# Sequential substitutions in a 64-residue minibinder against a Salinisphaera lipoprotein

The target is the ABC-type transport auxiliary lipoprotein component domain-containing protein from Salinisphaera, of which the sequence below may be a single domain.

Target sequence: MLFTTGLVAGCASAPGDSALFVLDDGPEPASGAPIPGAPTLSVDPVVIADYLNQGGIVFQTAPYKVVIANNNRWAAPLAGQLTDTLYNVLSRRLRQINVQRGRARGDTAFALVTRVEKFYGSHDGQAHVAGVWQLVDDQGTPLRRENFDQAIALDQDGYGELVAKLSEGWQSIAADMSPPIAASLSQR

Starting minibinder, the first reference: SLLEEFGLDPENDSLDQVIMRFYIRLYLRIRRENPGATSEELDAAMYAVKDRLIKRVVEEYRNR

Co-folded model of the target and the binder:
Amino acid sequence: MLFTTGLVAGCASAPGDSALFVLDDGPEPASGAPIPGAPTLSVDPVVIADYLNQGGIVFQTAPYKVVIANNNRWAAPLAGQLTDTLYNVLSRRLRQINVQRGRARGDTAFALVTRVEKFYGSHDGQAHVAGVWQLVDDQGTPLRRENFDQAIALDQDGYGELVAKLSEGWQSIAADMSPPIAASLSQR
Amino acid sequence: SLLEEFGLDPENDSLDQVIMRFYIRLYLRIRRENPGATSEELDAAMYAVKDRLIKRVVEEYRNR
Repeated sequence: MLFTTGLVAGCASAPGDSALFVLDDGPEPASGAPIPGAPTLSVDPVVIADYLNQGGIVFQTAPYKVVIANNNRWAAPLAGQLTDTLYNVLSRRLRQINVQRGRARGDTAFALVTRVEKFYGSHDGQAHVAGVWQLVDDQGTPLRRENFDQAIALDQDGYGELVAKLSEGWQSIAADMSPPIAASLSQR
Repeated sequence: SLLEEFGLDPENDSLDQVIMRFYIRLYLRIRRENPGATSEELDAAMYAVKDRLIKRVVEEYRNR
């Protein structure tokens, strides 16, 4: 009994507070019925680079070198949070397009395919968001492919500031996708 | 100590948080001391000092 008291206290007294972070993925779009006759855009799950595909928030300490935080972590899988942001931003901005998560049944949807290569704070005082997005038609033919590479100045230290600036950068990239997507789908 | 100079708190922060705070506080200090500097100039100033200072910060953290 007395020697097991330490096990109970040890479980209750975990060292140091781990902080869990969520991206600000922007306002959810208003609920609405599909627009008859409008094209459909499927927002595919965002693919992230392997070193990002884990729970720790990443900080670049030198060219080609990162530290993955043990005690500052994503509260939910990063790829899902990035996908939710794309859905929220594009649904609000693409007013004449039926935006949905995942693939449409019946293979008539266009797809947004996105890969994120950088999503970290850096020793250069910036938050970095970089990758590529591609718009494909219902036959899988690429219609458009664009790289993105944004750097947002950090105004203070700490992972709260980093998450805020990463969120800002990602939302900005999603907004920048809107005009070329709208143009491509309106020409169909 | 560098921990004191940069206001780093090893008692309440993990090593990864101390490292992140150090790099950003150093960058912000260099930027503040060099108004009008380009990104390249700030990067060069960081490069000149950061590796020596981070080694000392990590050493001080471990010896606390």

Structures and outcomes alike are computed: the rankings express how good each interface is predicted to be, and no experiment stands behind them.

1. The first mutant carries the substitution Asp16→Lys, and it is a far poorer predicted binder than the reference. Position 16 lies on helix 2 of the binder. In the reference, Asp16 packs against Ala69 of the target and its side chain hydrogen-bonds to the backbone of Asn70, both in a target loop. With Lys16 the model no longer settles on a reliable bound arrangement, so there are no new contacts to read. The likely reason is the reversal of charge, from negative to positive. The reference is unchanged.

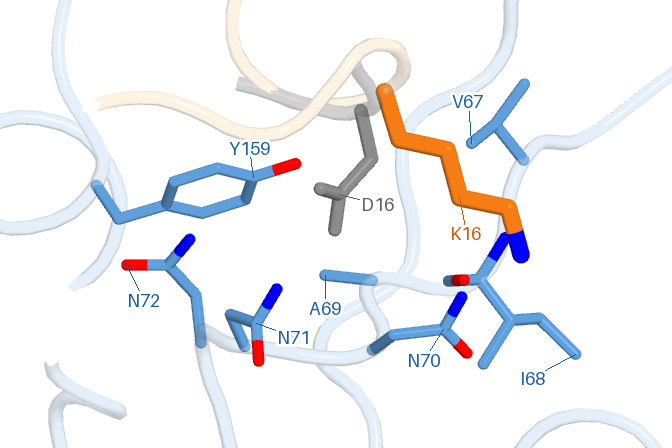
Asp16→Lys laid onto the earlier design's pose, near target residues Ala69, Asn70, Asn71 and Tyr159, with the old side chain gray, the new one orange and the target's residues blue. Only one of the repeated predictions is pictured each time, with dashes for its possible hydrogen bonds; the text counts only contacts that most of the models share.

2. The second mutant combines Asp16→Ile with Arg21→Ile, both on helix 2, and falls far behind the reference in the prediction. Asp16 makes the loop contacts described above, while Arg21 packs on the target's Asp157 and forms a salt bridge with it. Isoleucine can offer neither a charge nor a side-chain hydrogen bond, so both polar interactions must go, which probably contributes to the failure to find a trustworthy pose. The pair does not show how much each substitution costs. The reference stands.

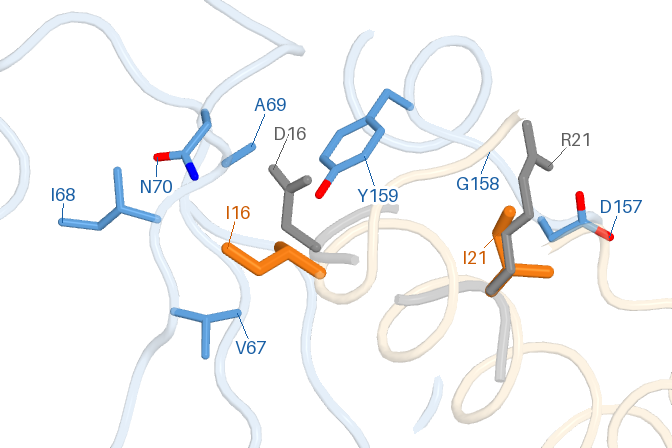
Asp16→Ile and Arg21→Ile, with target residues Ala69, Asn70, Asp157, Gly158 and Tyr159.

3. In the third mutant, Arg25→Tyr is the sole substitution, and it is expected to hurt binding badly. Arg25 sits one helical turn beyond Arg21 and, like it, packs on the target's Asp157 and forms a salt bridge with it. Tyrosine is large enough to make contacts but carries no positive charge to pair with the aspartate. That loss is a plausible cause of the outcome, in which no dependable placement of the binder emerges, even though Arg21 is still present. The reference is retained.

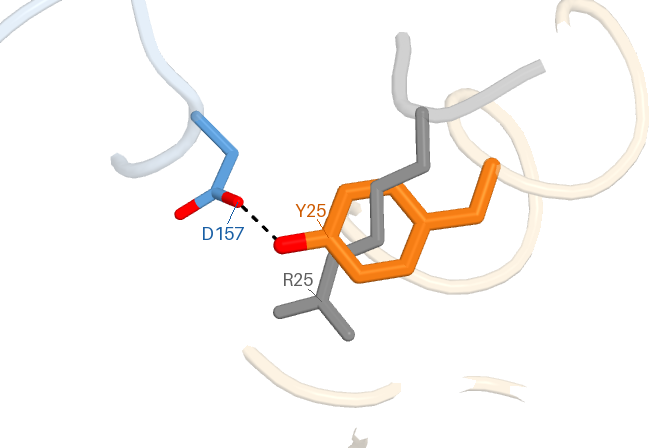
Arg25→Tyr beside target residue Asp157.

4. The fourth mutant pairs Asp16→Ile with Leu28→Met and greatly underperforms the reference in silico. Leu28, farther along helix 2, packs on Gln156 in a target loop; methionine is also nonpolar and of similar size, so that exchange is chemically mild. Replacing Asp16 is more drastic, since it removes a charge and the hydrogen bond to the backbone of Asn70. The suspicion therefore falls on position 16, but the two changes are not tested apart, and the model gives no pose firm enough to compare. The reference does not move.

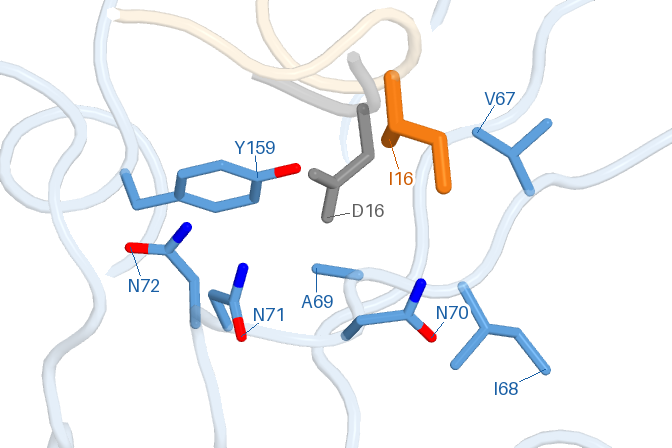
Asp16→Ile near target residues Ala69, Asn70, Asn71, Asn72 and Tyr159.

5. The fifth mutant makes the much smaller substitution Asp16→Asn, and it too comes out far behind. Asparagine is nearly the same size as aspartate and can still form hydrogen bonds, but it is neutral. The reference's packing on Ala69 and its bond to the backbone of Asn70 cannot be traced in the mutant, whose binding mode is left undefined. Since size and polarity are largely kept, the result suggests that the negative charge itself matters here, although the contacts do not show why it should matter so much. The reference is kept.

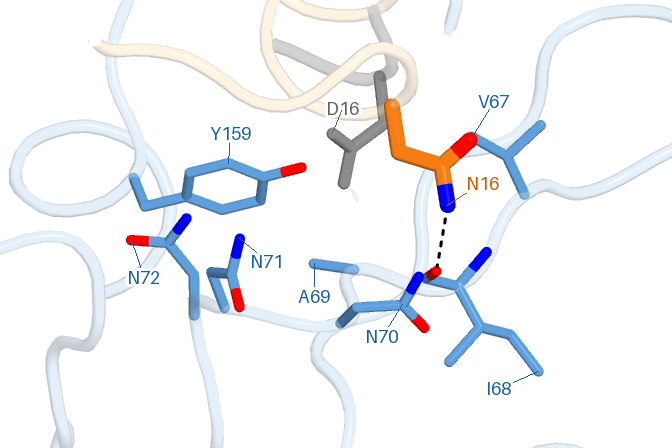
Asp16→Asn near target residues Ala69, Asn70, Asn71, Asn72 and Tyr159.

6. The sixth mutant bears Asp16→Phe, a far poorer predicted binder than the reference. Here a small, charged side chain gives way to a bulky aromatic one. Phenylalanine cannot replace the side-chain hydrogen bond to the backbone of Asn70, and it has no charge, which is the feature also missing from the asparagine mutant. Once more the prediction does not commit to a way of binding, so it is unknown whether the ring would find any nonpolar surface. The reference remains in place.

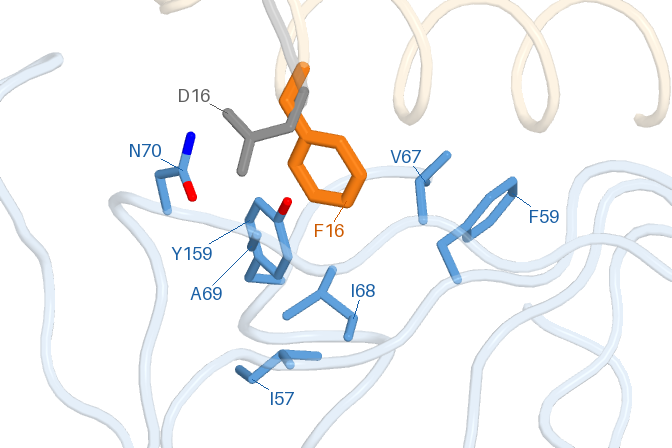
Asp16→Phe near target residues Phe59, Ala69, Asn70 and Tyr159.

7. The seventh mutant joins Ile19→Tyr to Arg31→Met, and the pair is expected to hurt binding severely. Neither original residue does much at the interface: Ile19 only grazes the target's Thr61, and Arg31 only grazes Ala153 and Leu154. Such slight contacts do not account for so large a drop, which ends in an unresolved pose. One change adds bulk and a hydroxyl group, the other removes a positive charge, and either could be responsible. The reference carries on unaltered.

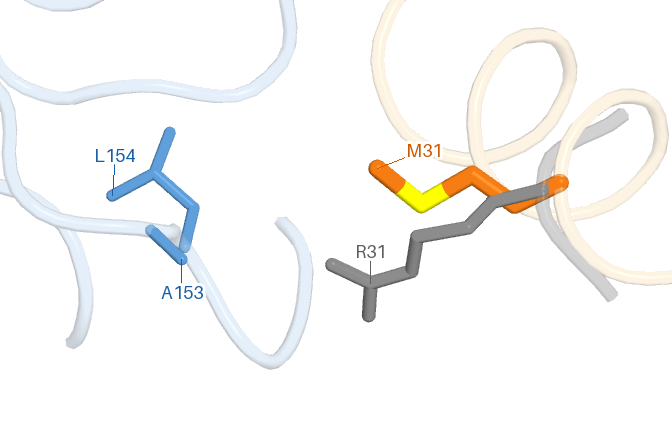
Arg31→Met laid onto the earlier design's pose, near target residues Ala153 and Leu154.

8. The eighth mutant has Ile24→Leu, and it is a poorer predicted binder, though with a pose that can be read. Ile24, on helix 2, packs on Phe59 in a target strand and on Leu154 and Asp157 in a loop. Leu24 packs on the same three residues. The contact pattern therefore does not explain the decline; as the two side chains are isomers that differ only in shape, a slightly worse fit is the most that can be inferred. The reference holds.

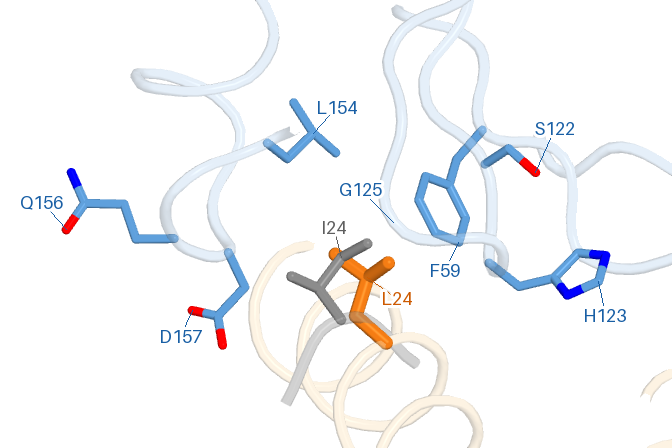
Ile24→Leu among target residues Phe59, Gly125, Leu154 and Asp157.

9. In the ninth mutant, Gln17→Ile and Tyr27→Arg are introduced together, and the result lies far below the reference in the prediction. Gln17 packs on the target's Tyr159, which belongs to a helix, and Tyr27 packs on Asp124 and Gly125. An arginine near Asp124 might look attractive on charge alone, yet the double mutant yields no convincing bound model. The loss of the aromatic ring at 27 or of the polar group at 17 may be to blame, and the pair cannot separate them. The reference persists.

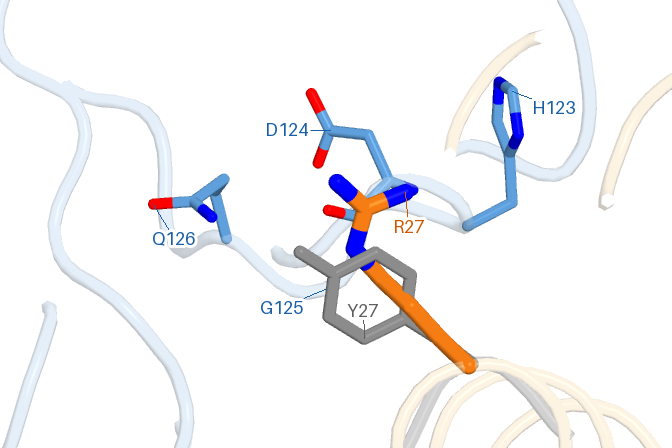
Tyr27→Arg laid onto the earlier design's pose, near target residues His123, Asp124 and Gly125.

10. The tenth mutant, with Ile24→Thr, comes out behind the reference. Threonine still packs on the target's Asp157, but the contacts of Ile24 with Phe59 and Leu154 disappear. Elsewhere, Asp16 gains a side-chain hydrogen bond to the backbone of Asn71, which evidently does not make up the difference in the prediction. Threonine is smaller and more polar than isoleucine, so it probably fills this largely nonpolar site less well. The reference is not replaced.

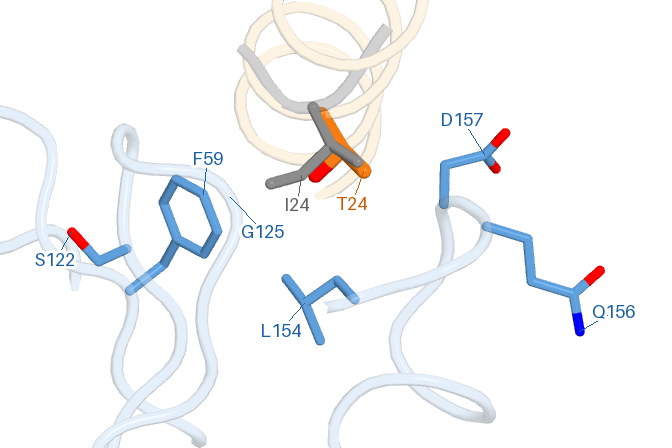
Ile24→Thr among target residues Phe59, Leu154 and Asp157.

11. The eleventh mutant carries Met20→Gln on helix 2 and Met46→Leu on helix 3, and it underperforms the reference in silico. Met20 packs on five target residues: Phe59, Asp157, Gly158, Tyr159 and Leu162. Gln20 keeps Phe59, Gly158 and Tyr159 and adds a side-chain hydrogen bond to the backbone of Gly158, but loses Asp157 and Leu162; Gln17 also stops packing on Tyr159. Position 46 changes little, from a light touch on His123 to light touches on His123 and Asp124. A polar side chain in a greasy site is the likelier cost, though the two substitutions are not separated. The reference stays.

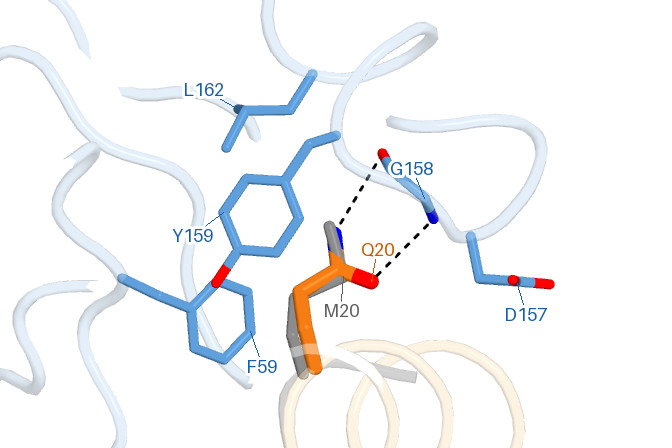
Met20→Gln among target residues Phe59, Asp157, Gly158, Tyr159 and Leu162.

12. The twelfth mutant brings together Gln17→Glu and Tyr27→Phe, and it is a better predicted binder, so it becomes the new reference. Glu17 still packs on the target's Tyr159 and adds a hydrogen bond to Asn72. Phe27 packs on Asp124 and Gly125 just as Tyr27 did, which shows that these contacts do not need the hydroxyl group. Asp16, itself unchanged, gains a further hydrogen bond to Asn70. The new polar contacts near positions 16 and 17 may underlie the gain, but credit cannot be divided between the two substitutions.

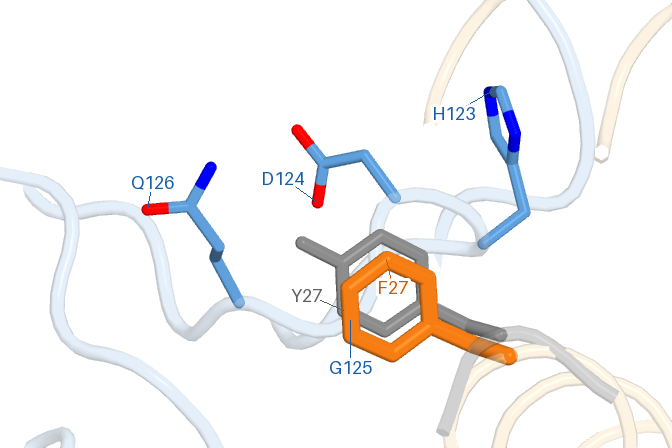
Tyr27→Phe near target residues His123, Asp124 and Gly125.

13. The thirteenth mutant places Arg31→Phe on the new reference, and the prediction drops a long way. Arg31 lies near the far end of helix 2 and has only light contact with the target's Ala153, Leu154 and Asp155; Phe31 holds no lasting contact at all. Ser14 gains packing on Asn71, while Asp16 loses its added hydrogen bond to Asn70. The loss of a positive charge close to Asp155 may contribute, but contacts this slight do not explain the size of the fall. Glu17 and Phe27 are carried forward without this change.

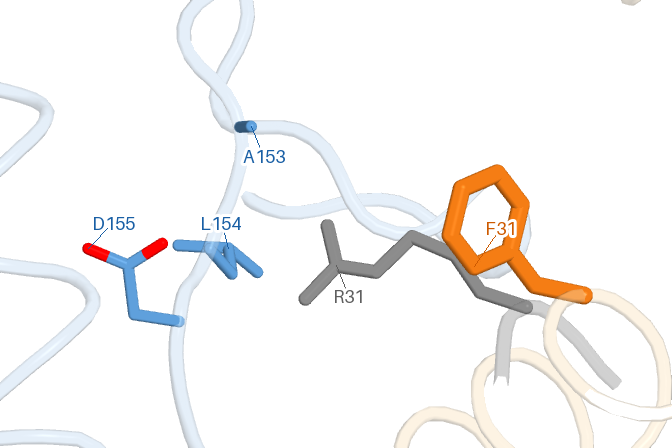
Arg31→Phe near target residues Ala153, Leu154 and Asp155.

14. The fourteenth mutant, Ile24→Met, is predicted to bind about as well as the reference, which is therefore left as it is. Met24 keeps the packing on Phe59, Leu154 and Asp157 and reaches Gly125 as well. Around it, Ser14 gains packing on Asn70, and Glu17 gains packing on Ala69 and a side-chain hydrogen bond to the backbone of Asn70. Against this, Asp16 loses a hydrogen bond to Asn70, and Met20 loses Gly158 and Leu162. Methionine is nonpolar and long enough to keep the site filled, and the gains and losses appear to balance.

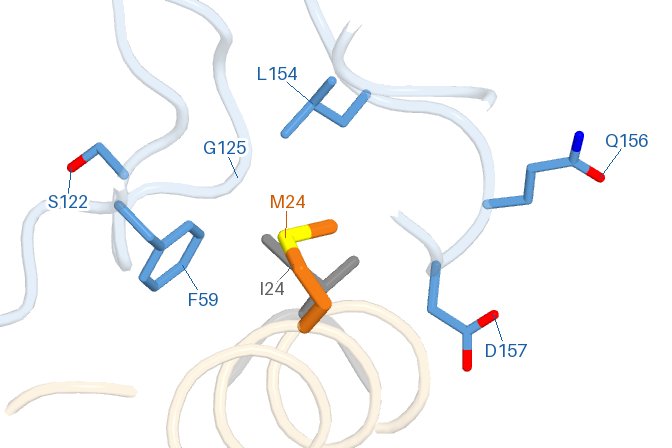
Ile24→Met among target residues Phe59, Gly125, Leu154 and Asp157.

15. The fifteenth mutant has the substitution Leu28→Phe, which outperforms the reference in silico and takes its place. In the reference, Leu28 packs on the target's Asp155 and Gln156, and Phe28 packs on the same two residues. The larger aromatic surface may cover them better. Other contacts shift too: Ser14 packs on Asn71, Arg21 packs on Gly158, and Asp16 gains a side-chain hydrogen bond to the backbone of Asn71. In exchange, Asp16 loses one hydrogen bond to Asn70, though not the one to its backbone, and Glu17 loses its bond to Asn72.

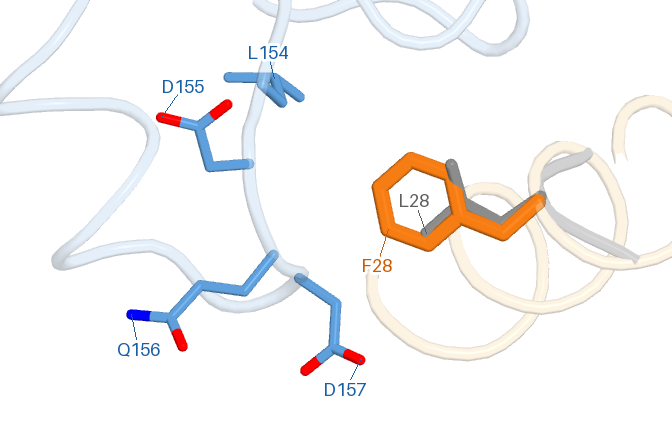
Leu28→Phe, with the old binder laid onto the new pose, near target residues Leu154, Asp155, Gln156 and Asp157.

The last reference is the best design overall. It differs from the starting minibinder by Gln17→Glu, Tyr27→Phe and Leu28→Phe, and is a far better predicted binder, with a confidently modelled interface.

Final design: SLLEEFGLDPENDSLDEVIMRFYIRLFFRIRRENPGATSEELDAAMYAVKDRLIKRVVEEYRNR

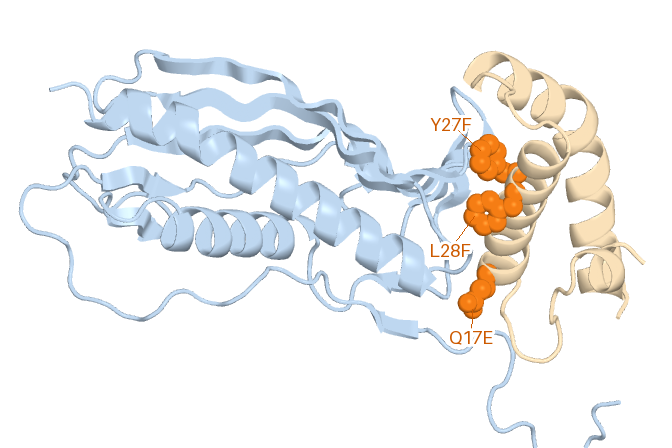
The whole final complex, with the target pale blue, the binder pale orange and the side chains that differ from the start shown as orange spheres.

What this target wants, as far as the predictions go, is one helix that combines well-placed charges with a nonpolar face. Position 16 favors aspartate, facing the loop at Ala69 to Asn71: lysine, asparagine and phenylalanine each fail there alone, and isoleucine fails in company. Position 25 favors arginine, to pair with the target's Asp157. Arg21 makes the same pairing and is best kept, though its replacement was tried only alongside a change at 16. Arg31 also appears worth keeping, for reasons its light contacts do not reveal.

Between these charges, position 24 favors a nonpolar side chain that fills the space by Phe59 and Leu154. Isoleucine and methionine are predicted to serve about equally, whereas leucine and threonine do worse. Methionine suits position 20, and glutamine seems a poor substitute, with the caveat that it was tested together with a change at 46. Phenylalanine at 28 is favored over leucine against Asp155 and Gln156. Glutamate at 17 and phenylalanine at 27 are favored as a pair, while isoleucine and arginine at those positions are disfavored as a pair; the share of each residue is unknown. Tyr23, which packs on Phe59, Thr61 and His123, and Lys50, which hydrogen-bonds to the backbone of Thr61, belong to the final interface but were never varied.

The predictions thus advise against removing or reversing the charge at 16, neutralizing the arginines that face Asp157, or placing small or polar side chains in the nonpolar center of the helix. They also caution that a residue with few visible contacts is not always free to change.